Fitting a nanobody to the mixed surface of FtsZ

A surface that mixes exposed hydrophobic side chains with charged ones poses a double problem. A binder has to cover the greasy groups while leaving each charge either a partner or access to water. The target here was the cell division protein FtsZ from Enterobacteriaceae, possibly a single domain of it, and the binder was a nanobody of 125 residues. All structures and effects on binding are a prediction model's presumably sensible guesses, and none was measured.

Target sequence: MFRWPGDIGRHEDEMTNYGTTTLPRTSVVPGMLVKYQGRTYRASANVGKGLYLFTLFERLRTTNDEIEVYLNQHGKPATH

Starting nanobody: EVQLVESGGGLVQPGGSLTLSCAASGFTVSNTDVAWYRQAPGKKRELVAGIMVIGSTVYMDSVKGRFTISRDNAKNSVYLQMNSLRAEDTAVYYCATIIWDSGRTDPDFDATVLWGQGTLVTVSS

Folding the sequences together gives this model.
Amino acid sequence: MFRWPGDIGRHEDEMTNYGTTTLPRTSVVPGMLVKYQGRTYRASANVGKGLYLFTLFERLRTTNDEIEVYLNQHGKPATH
Amino acid sequence: EVQLVESGGGLVQPGGSLTLSCAASGFTVSNTDVAWYRQAPGKKRELVAGIMVIGSTVYMDSVKGRFTISRDNAKNSVYLQMNSLRAEDTAVYYCATIIWDSGRTDPDFDATVLWGQGTLVTVSS
């Protein structure tokens, strides 16, 4: 498992965070931004094996029944 | 088409400063993770600094306090400010992002790293 190098340099430079909400995993579509274990991932495949999440540095899969997703400025799940 | 173009490299003396630029086209830098990597001759490419979608940053230990990554959304660019440069910072610097196609359901197929061409930084007396 790849982990982020160092936590010390972590800080927020720019905020577009309008909060999060929890969805059933079956409602998560590719492109949604997911908060998982304190980090932000993008959702990709959501298949029988689970929901796949990725960043530039790491990829993982979750079978959690509920998924925390970021919202856009209109209060709906953010997508990219 | 998507593209990353680095610029700003050059020859600088120890203790000097440089600003590297990474200009993106075909996608929006605030919608993805962007990072700077470097590769010195005979060494593996290594992560230097990254900036995440929501703005958090990471740095390798040897550059903390000397280098700063930032993002300018109006210019669709990411920068690496390098201060207090040392000879060991000599390398080709690359910016990188992740590219994916939301129409694909195979995560191994849909997510690839896009690299720029690189810009050379030489720190020498």

Residues are numbered sequentially along each chain, without an antibody numbering scheme. At the start, all three binding loops, CDR1 to CDR3, touched the target, as did framework Leu47. Each step made replacements in the baseline, the best nanobody so far.

The first step, V34Y with A35F, was predicted to impair binding. In CDR1, Ala35 had rested against target Phe57, while Val34 grazed target Leu56. The variant could not be placed reliably, so crowding by the two new rings is only a possible explanation. The starting design remained the baseline.

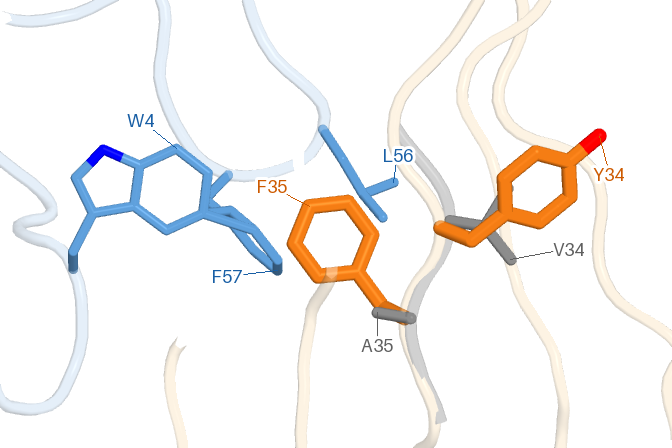
A35F and V34Y overlaid on the earlier pose near target Leu56 and Phe57, with old side chains gray, new ones orange and target residues blue. Throughout, dashed lines are the polar contacts of just the one model drawn; only those that persist from model to model count as bonds in the text.

D33T, A35L and I98K also came out behind in the prediction. Binder Asp33 had hydrogen-bonded to the backbone of target Leu56, and Ile98 in CDR3 had covered target Phe54 and Leu56. No dependable pose emerged, but losing that bond or bringing a charge onto hydrophobic surface could each have been costly.

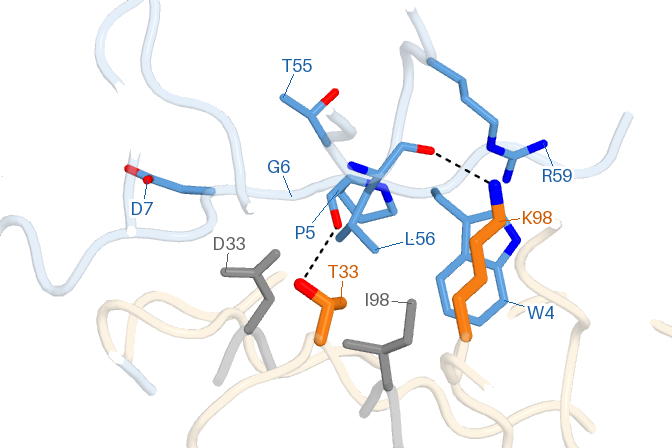
I98K and D33T, with target Trp4, Asp7, Leu56 and Arg59.

V34M with W100Y was predicted to improve binding and became the baseline. In CDR3, Tyr100 gave up the tryptophan's contacts with target Pro30 and Gly31 but still lay against target Arg42 and Phe54, adding hydrogen bonds to Arg42 and the target backbone at His80. A ring tipped with a hydroxyl plausibly suited this partly polar spot. Binder Met34 only grazed the target, though its contribution was not isolated.

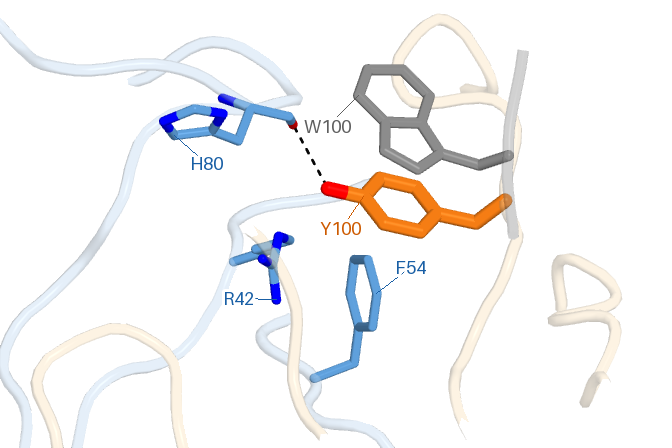
W100Y on the new pose, with target Arg42, Phe54 and His80.

With V53I, D108Y and F109L, predicted affinity was higher, and all three were carried forward. In CDR2, Val53 had touched target Met15, whereas the longer Ile53 also reached target Leu33, Arg42 and His80. In CDR3, Tyr108 lay against target Phe54 and Arg59, where aspartate had only brushed the arginine. Binder position 109 made no lasting contact either way, so fuller packing at the other two seems the likelier cause.

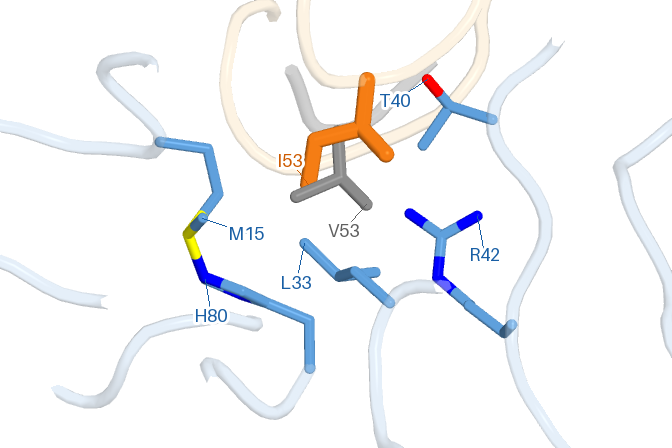
V53I among target Met15, Leu33, Arg42 and His80.

T28V, D33G and I53F were predicted to diminish binding sharply. Binder Asp33 by now had a salt bridge to target Arg42 besides its backbone bond, and glycine could supply neither. Phenylalanine may also have overfilled the space around binder Ile53, while binder Thr28 had no steady partner. Without a trustworthy pose, these remained conjectures.

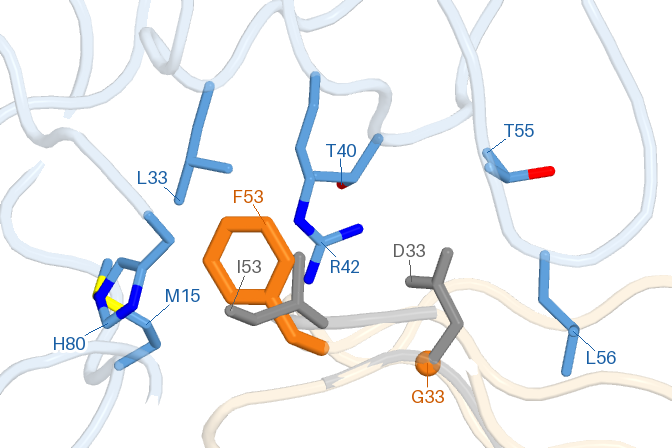
I53F and D33G overlaid on the earlier pose, near target Met15, Arg42 and Leu56.

The pair F27M and M52H fell far behind in the prediction. In CDR2, His52 touched target Arg39, Thr40, Thr55 and Phe57, just as methionine had, and position 27 in CDR1 lost only a glancing contact with target Trp4. The contacts did not explain so large a drop.

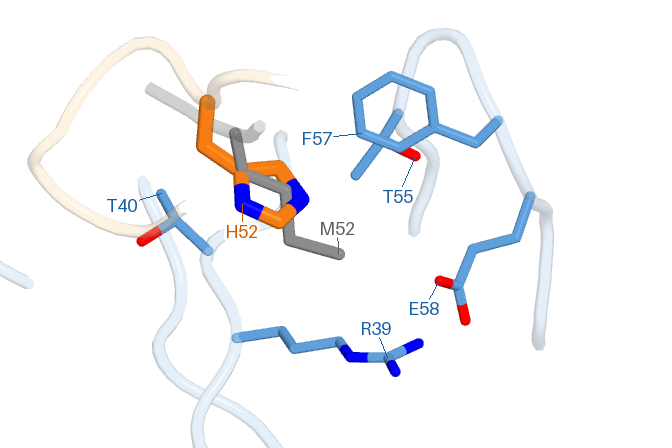
M52H beside target Arg39, Thr40, Thr55 and Phe57.

Predicted affinity was much lower with F27L, S102F and V113S. In CDR3, Val113 had covered target Leu56, a job for which small, polar serine is poorly suited. Binder Phe27 and Ser102 had only skimmed the target. The variant found no convincing pose, and no single replacement could be blamed.

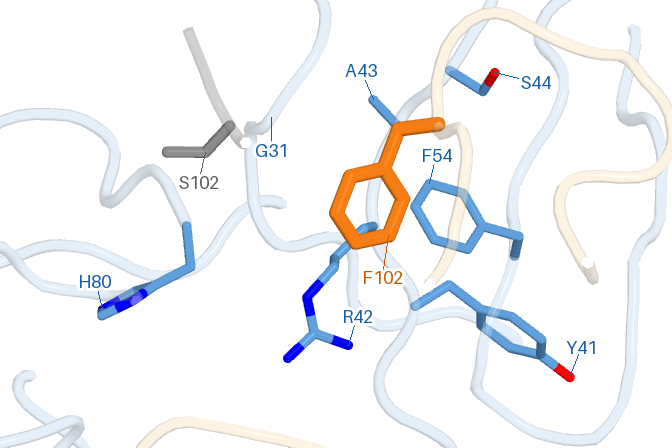
S102F overlaid on the earlier pose, near target Gly31, Arg42 and His80.

A35I with T97A was predicted to be very harmful. Binder Ala35 had sat against target Leu56 and Phe57, but the nanobody now docked differently, with its Ile35 against target Phe2 and Trp4. Binder position 97 lost a faint contact with target Leu56. Possibly the branched isoleucine did not fit where alanine had.

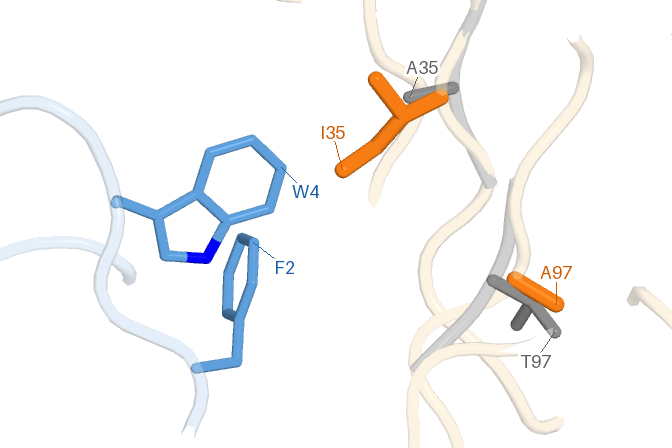
A35I and T97A on the new pose, with target Phe2 and Trp4.

The next step, F27W with M52L, was predicted to diminish binding. Binder Leu52 kept most of methionine's neighbours but lost target Thr40, and binder Val58 lost target Arg39. Binder Trp27 merely brushed target Gly6. Thinner packing by CDR2 may have accounted for the decline.

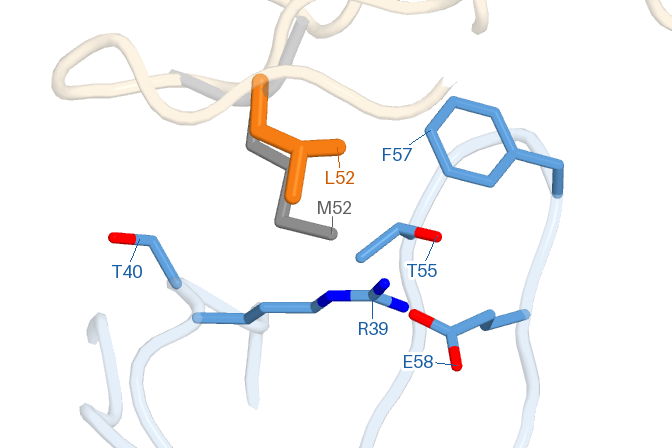
M52L beside target Arg39, Thr40, Thr55 and Phe57.

D33Q, I51L and S102D were predicted to impair binding severely. Binder Ile51 and Ser102 had been marginal contacts, whereas binder Asp33 had engaged target Arg42, Thr55 and Leu56. Glutamine is longer and neutral, so it would lose the salt bridge and might misplace the backbone bond, although there was no reliable pose to confirm this.

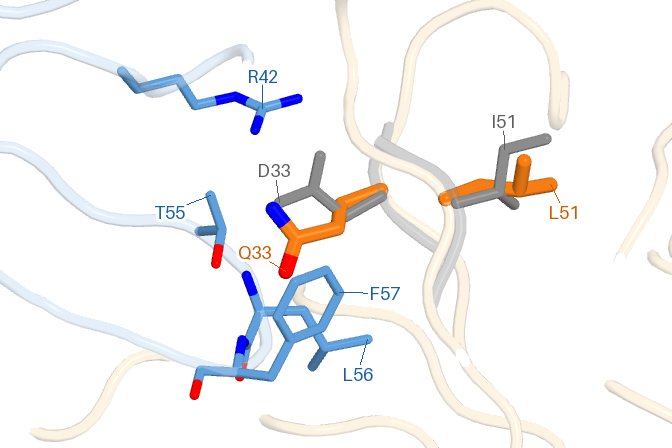
D33Q and I51L overlaid on the earlier pose, near target Arg42, Leu56 and Phe57.

Together, I54V, S102D and Y108F lowered predicted affinity. In CDR2, the shorter Val54 gained target Thr40 but lost target Met15 and Leu33. Binder Phe108 kept target Arg59 but lost target Phe54, and binder Asp102 found no partner. The salt bridge from binder Asp33 also disappeared, so several losses may have added up.

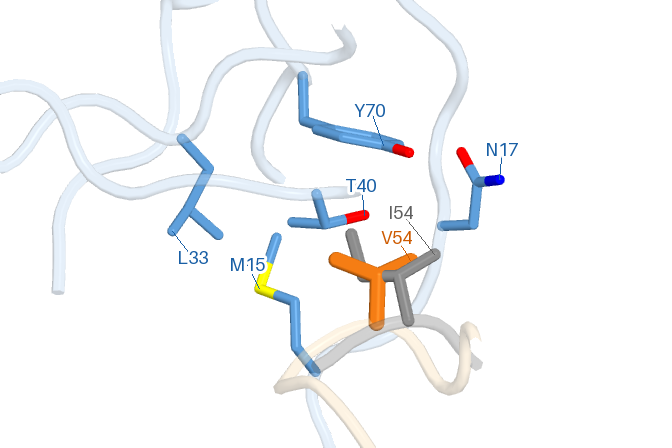
I54V among target Met15, Asn17, Leu33, Thr40 and Tyr70.

M52E, V58R and D110G were predicted to boost binding and gave the new baseline. In CDR2, Glu52 traded methionine's packing for a salt bridge to target Arg39 and a hydrogen bond to the backbone of target Thr40. Binder Arg58 kept valine's contact with target Phe57 and paired with target Glu58, although it lay near the like charge of target Arg39. Binder position 110 stayed out of contact. The new charge pairs presumably outweighed that repulsion and the loss of the bridge between binder Asp33 and target Arg42.

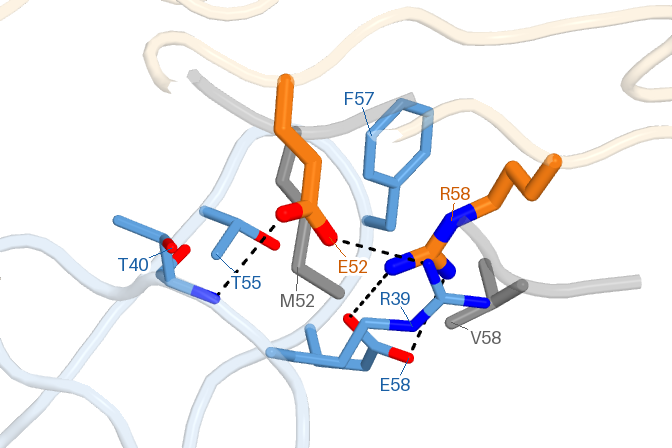
M52E and V58R, with target Arg39, Thr40, Phe57 and Glu58.

P107M, Y108D and A111R came out far behind in the prediction. In CDR3, the backbone of Pro107 had hydrogen-bonded to target Ser44 and Ala45, but methionine made no stable contact, and the pose moved. Binder Asp108 formed a salt bridge to target Arg59 while giving up tyrosine's packing on target Tyr52, Leu53 and Phe54. Binder Arg111 bonded to the target backbone at Thr55 and Leu56. These polar gains apparently could not replace the loop's earlier fit.

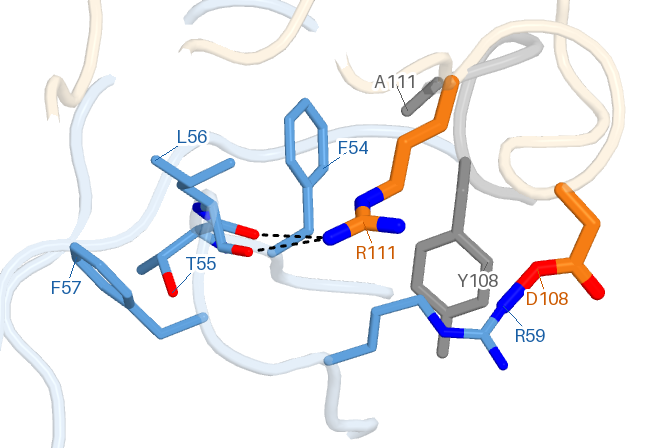
Y108D and A111R on the new pose, with target Phe54, Thr55, Leu56 and Arg59.

N31S with S102Y came out ahead in the prediction, and both joined the baseline. Position 31 in CDR1 bonded to target Arg42 through its backbone before and after. Binder Ser102 had hardly reached the target, whereas tyrosine covered target Pro30, Gly31 and His80 and hydrogen-bonded to target Arg42 and the His80 backbone. This added surface probably drove the gain, though the replacements were not tried separately.

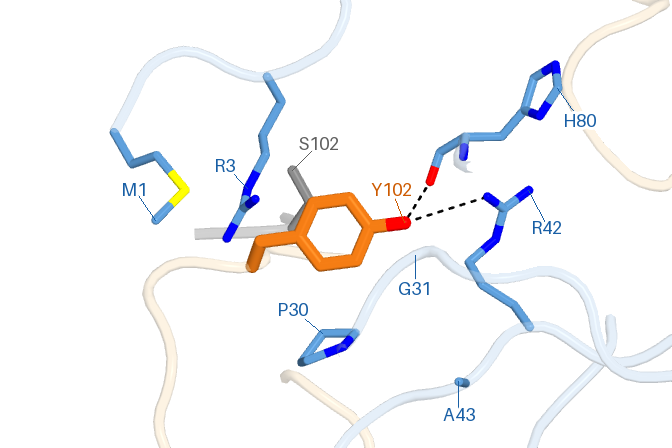
S102Y among target Pro30, Gly31, Arg42 and His80.

I54L with I98L was predicted to be harmful. Binder Leu54 kept target Met15 and Tyr70 but lost target Asn17, while binder Leu98 still covered target Phe54 and Leu56. Since leucine and isoleucine differ only in branching, shape seemed to matter at one or both positions.

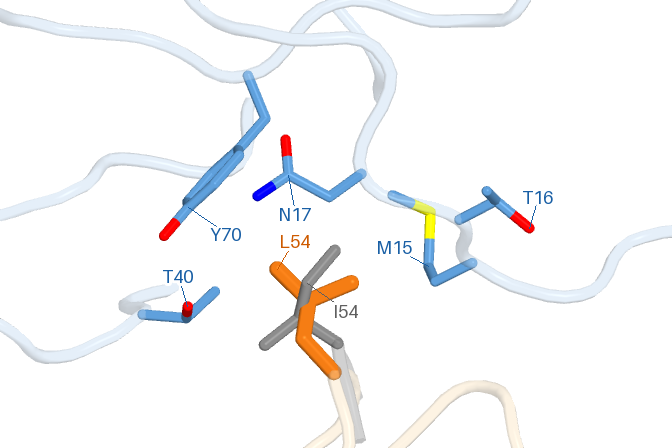
I54L beside target Met15, Asn17 and Tyr70.

After I53V, R58I and P107R, predicted affinity was far lower. Binder Val53 no longer reached target His80, binder Ile58 could not pair with target Glu58, and binder Arg107 lacked proline's backbone bonds. As the pose moved, binder Ser31 and Tyr100 lost their hydrogen bonds to target Arg42, suggesting damage across all three loops.

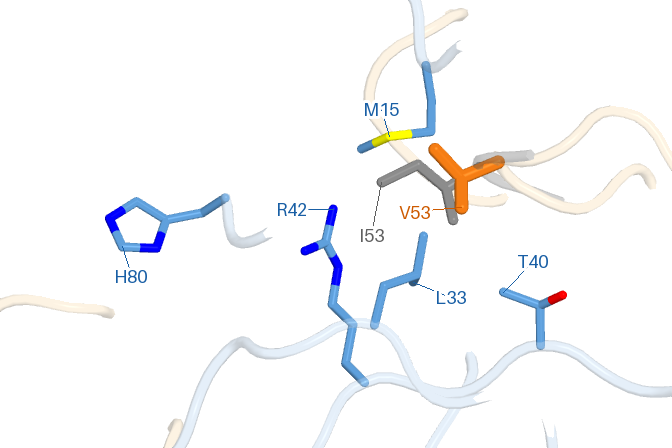
I53V among target Met15, Leu33, Arg42 and His80.

T32H, D106R and T112Y were predicted to impair binding. The old side chains had only brushed target Arg42, Ala45 and Arg59, respectively, and the new ones held no steady contact. The effect was probably indirect: the nanobody shifted, its Tyr102 lost target Pro30 and the bond to target Arg42, and its Pro107 lost the bond to target Ser44.

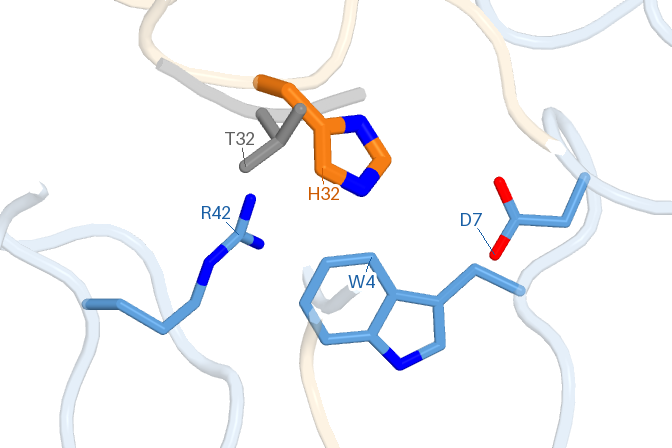
T32H, with target Trp4, Asp7 and Arg42.

Combining I54L with D106R left the design behind the baseline in the prediction. Binder Leu54 again lost target Asn17, and binder Arg106 again found no partner. The pose shifted and binder Pro107 lost its backbone bonds. Both variants carrying this arginine disturbed the neighbouring proline's contacts, hinting that it unsettled CDR3.

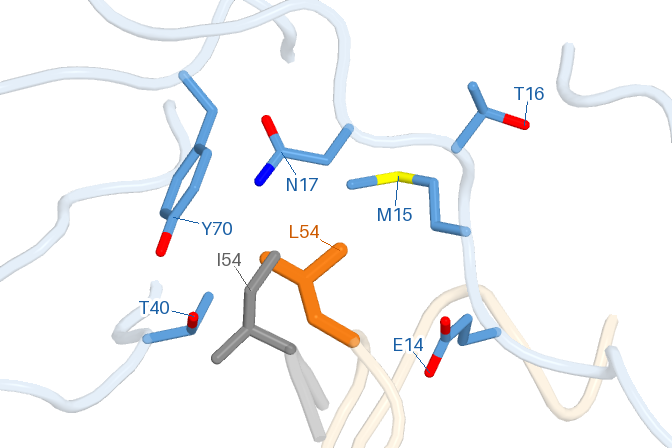
I54L, with target Glu14, Met15, Asn17 and Tyr70.

A35V with R58Y was predicted to diminish binding greatly. Binder Tyr58 still touched target Phe57 but lacked the salt bridge to target Glu58. Binder Val35 reached target Leu56 as well as Phe57, yet the nanobody moved and its Asp33 lost both residues. Even modest extra bulk may have pushed CDR1 away.

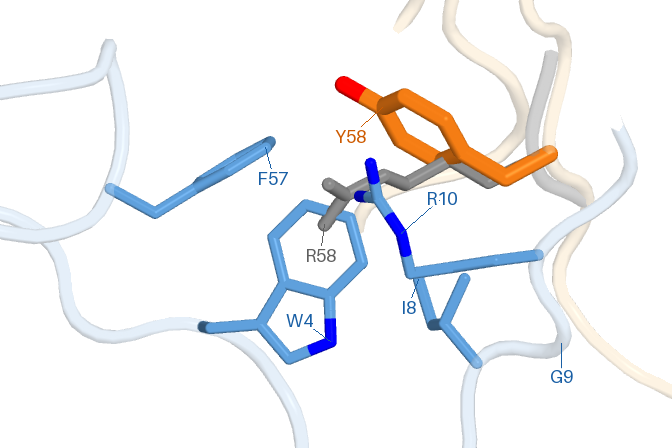
R58Y on the new pose, with target Trp4, Ile8, Arg10 and Phe57.

The best design overall was therefore the baseline reached with N31S and S102Y, which also carried V34M, M52E, V53I, V58R, W100Y, D108Y, F109L and D110G. Its predicted affinity was far higher than that of the start, and its interface was modelled with confidence.

Final nanobody: EVQLVESGGGLVQPGGSLTLSCAASGFTVSSTDMAWYRQAPGKKRELVAGIEIIGSTRYMDSVKGRFTISRDNAKNSVYLQMNSLRAEDTAVYYCATIIYDYGRTDPYLGATVLWGQGTLVTVSS

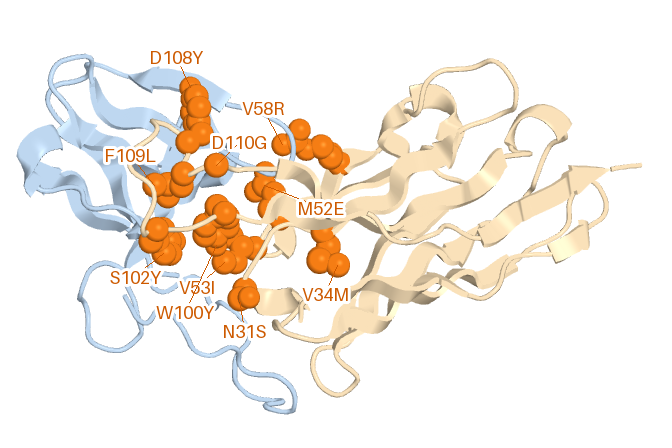
The whole final complex, with the target pale blue, the binder pale orange and side chains that differ from the start as orange spheres.

For this target, the predictions favor hydrophobic cover over target Phe54, Leu56 and Phe57, supplied by binder Ala35, Leu47, Ile98, Tyr108, Ala111 and Val113. They also favor isoleucines at binder positions 53 and 54, around target Met15. The target's charges are best met individually: its Arg39 by binder Glu52, its Glu58 by binder Arg58, and its Arg42 by binder Tyr100 and Tyr102, which combine packing with hydrogen bonds. Binder Asp33 and the backbone of binder Pro107 appear to hold the loops in register.

The predictions argue against enlarging binder Ala35, replacing binder Asp33 or Pro107, reshaping those two isoleucines, removing the charge at binder position 58, or putting arginine at binder position 106. Because replacements always came in groups, these preferences are inferences, firmest where different variants pointed the same way.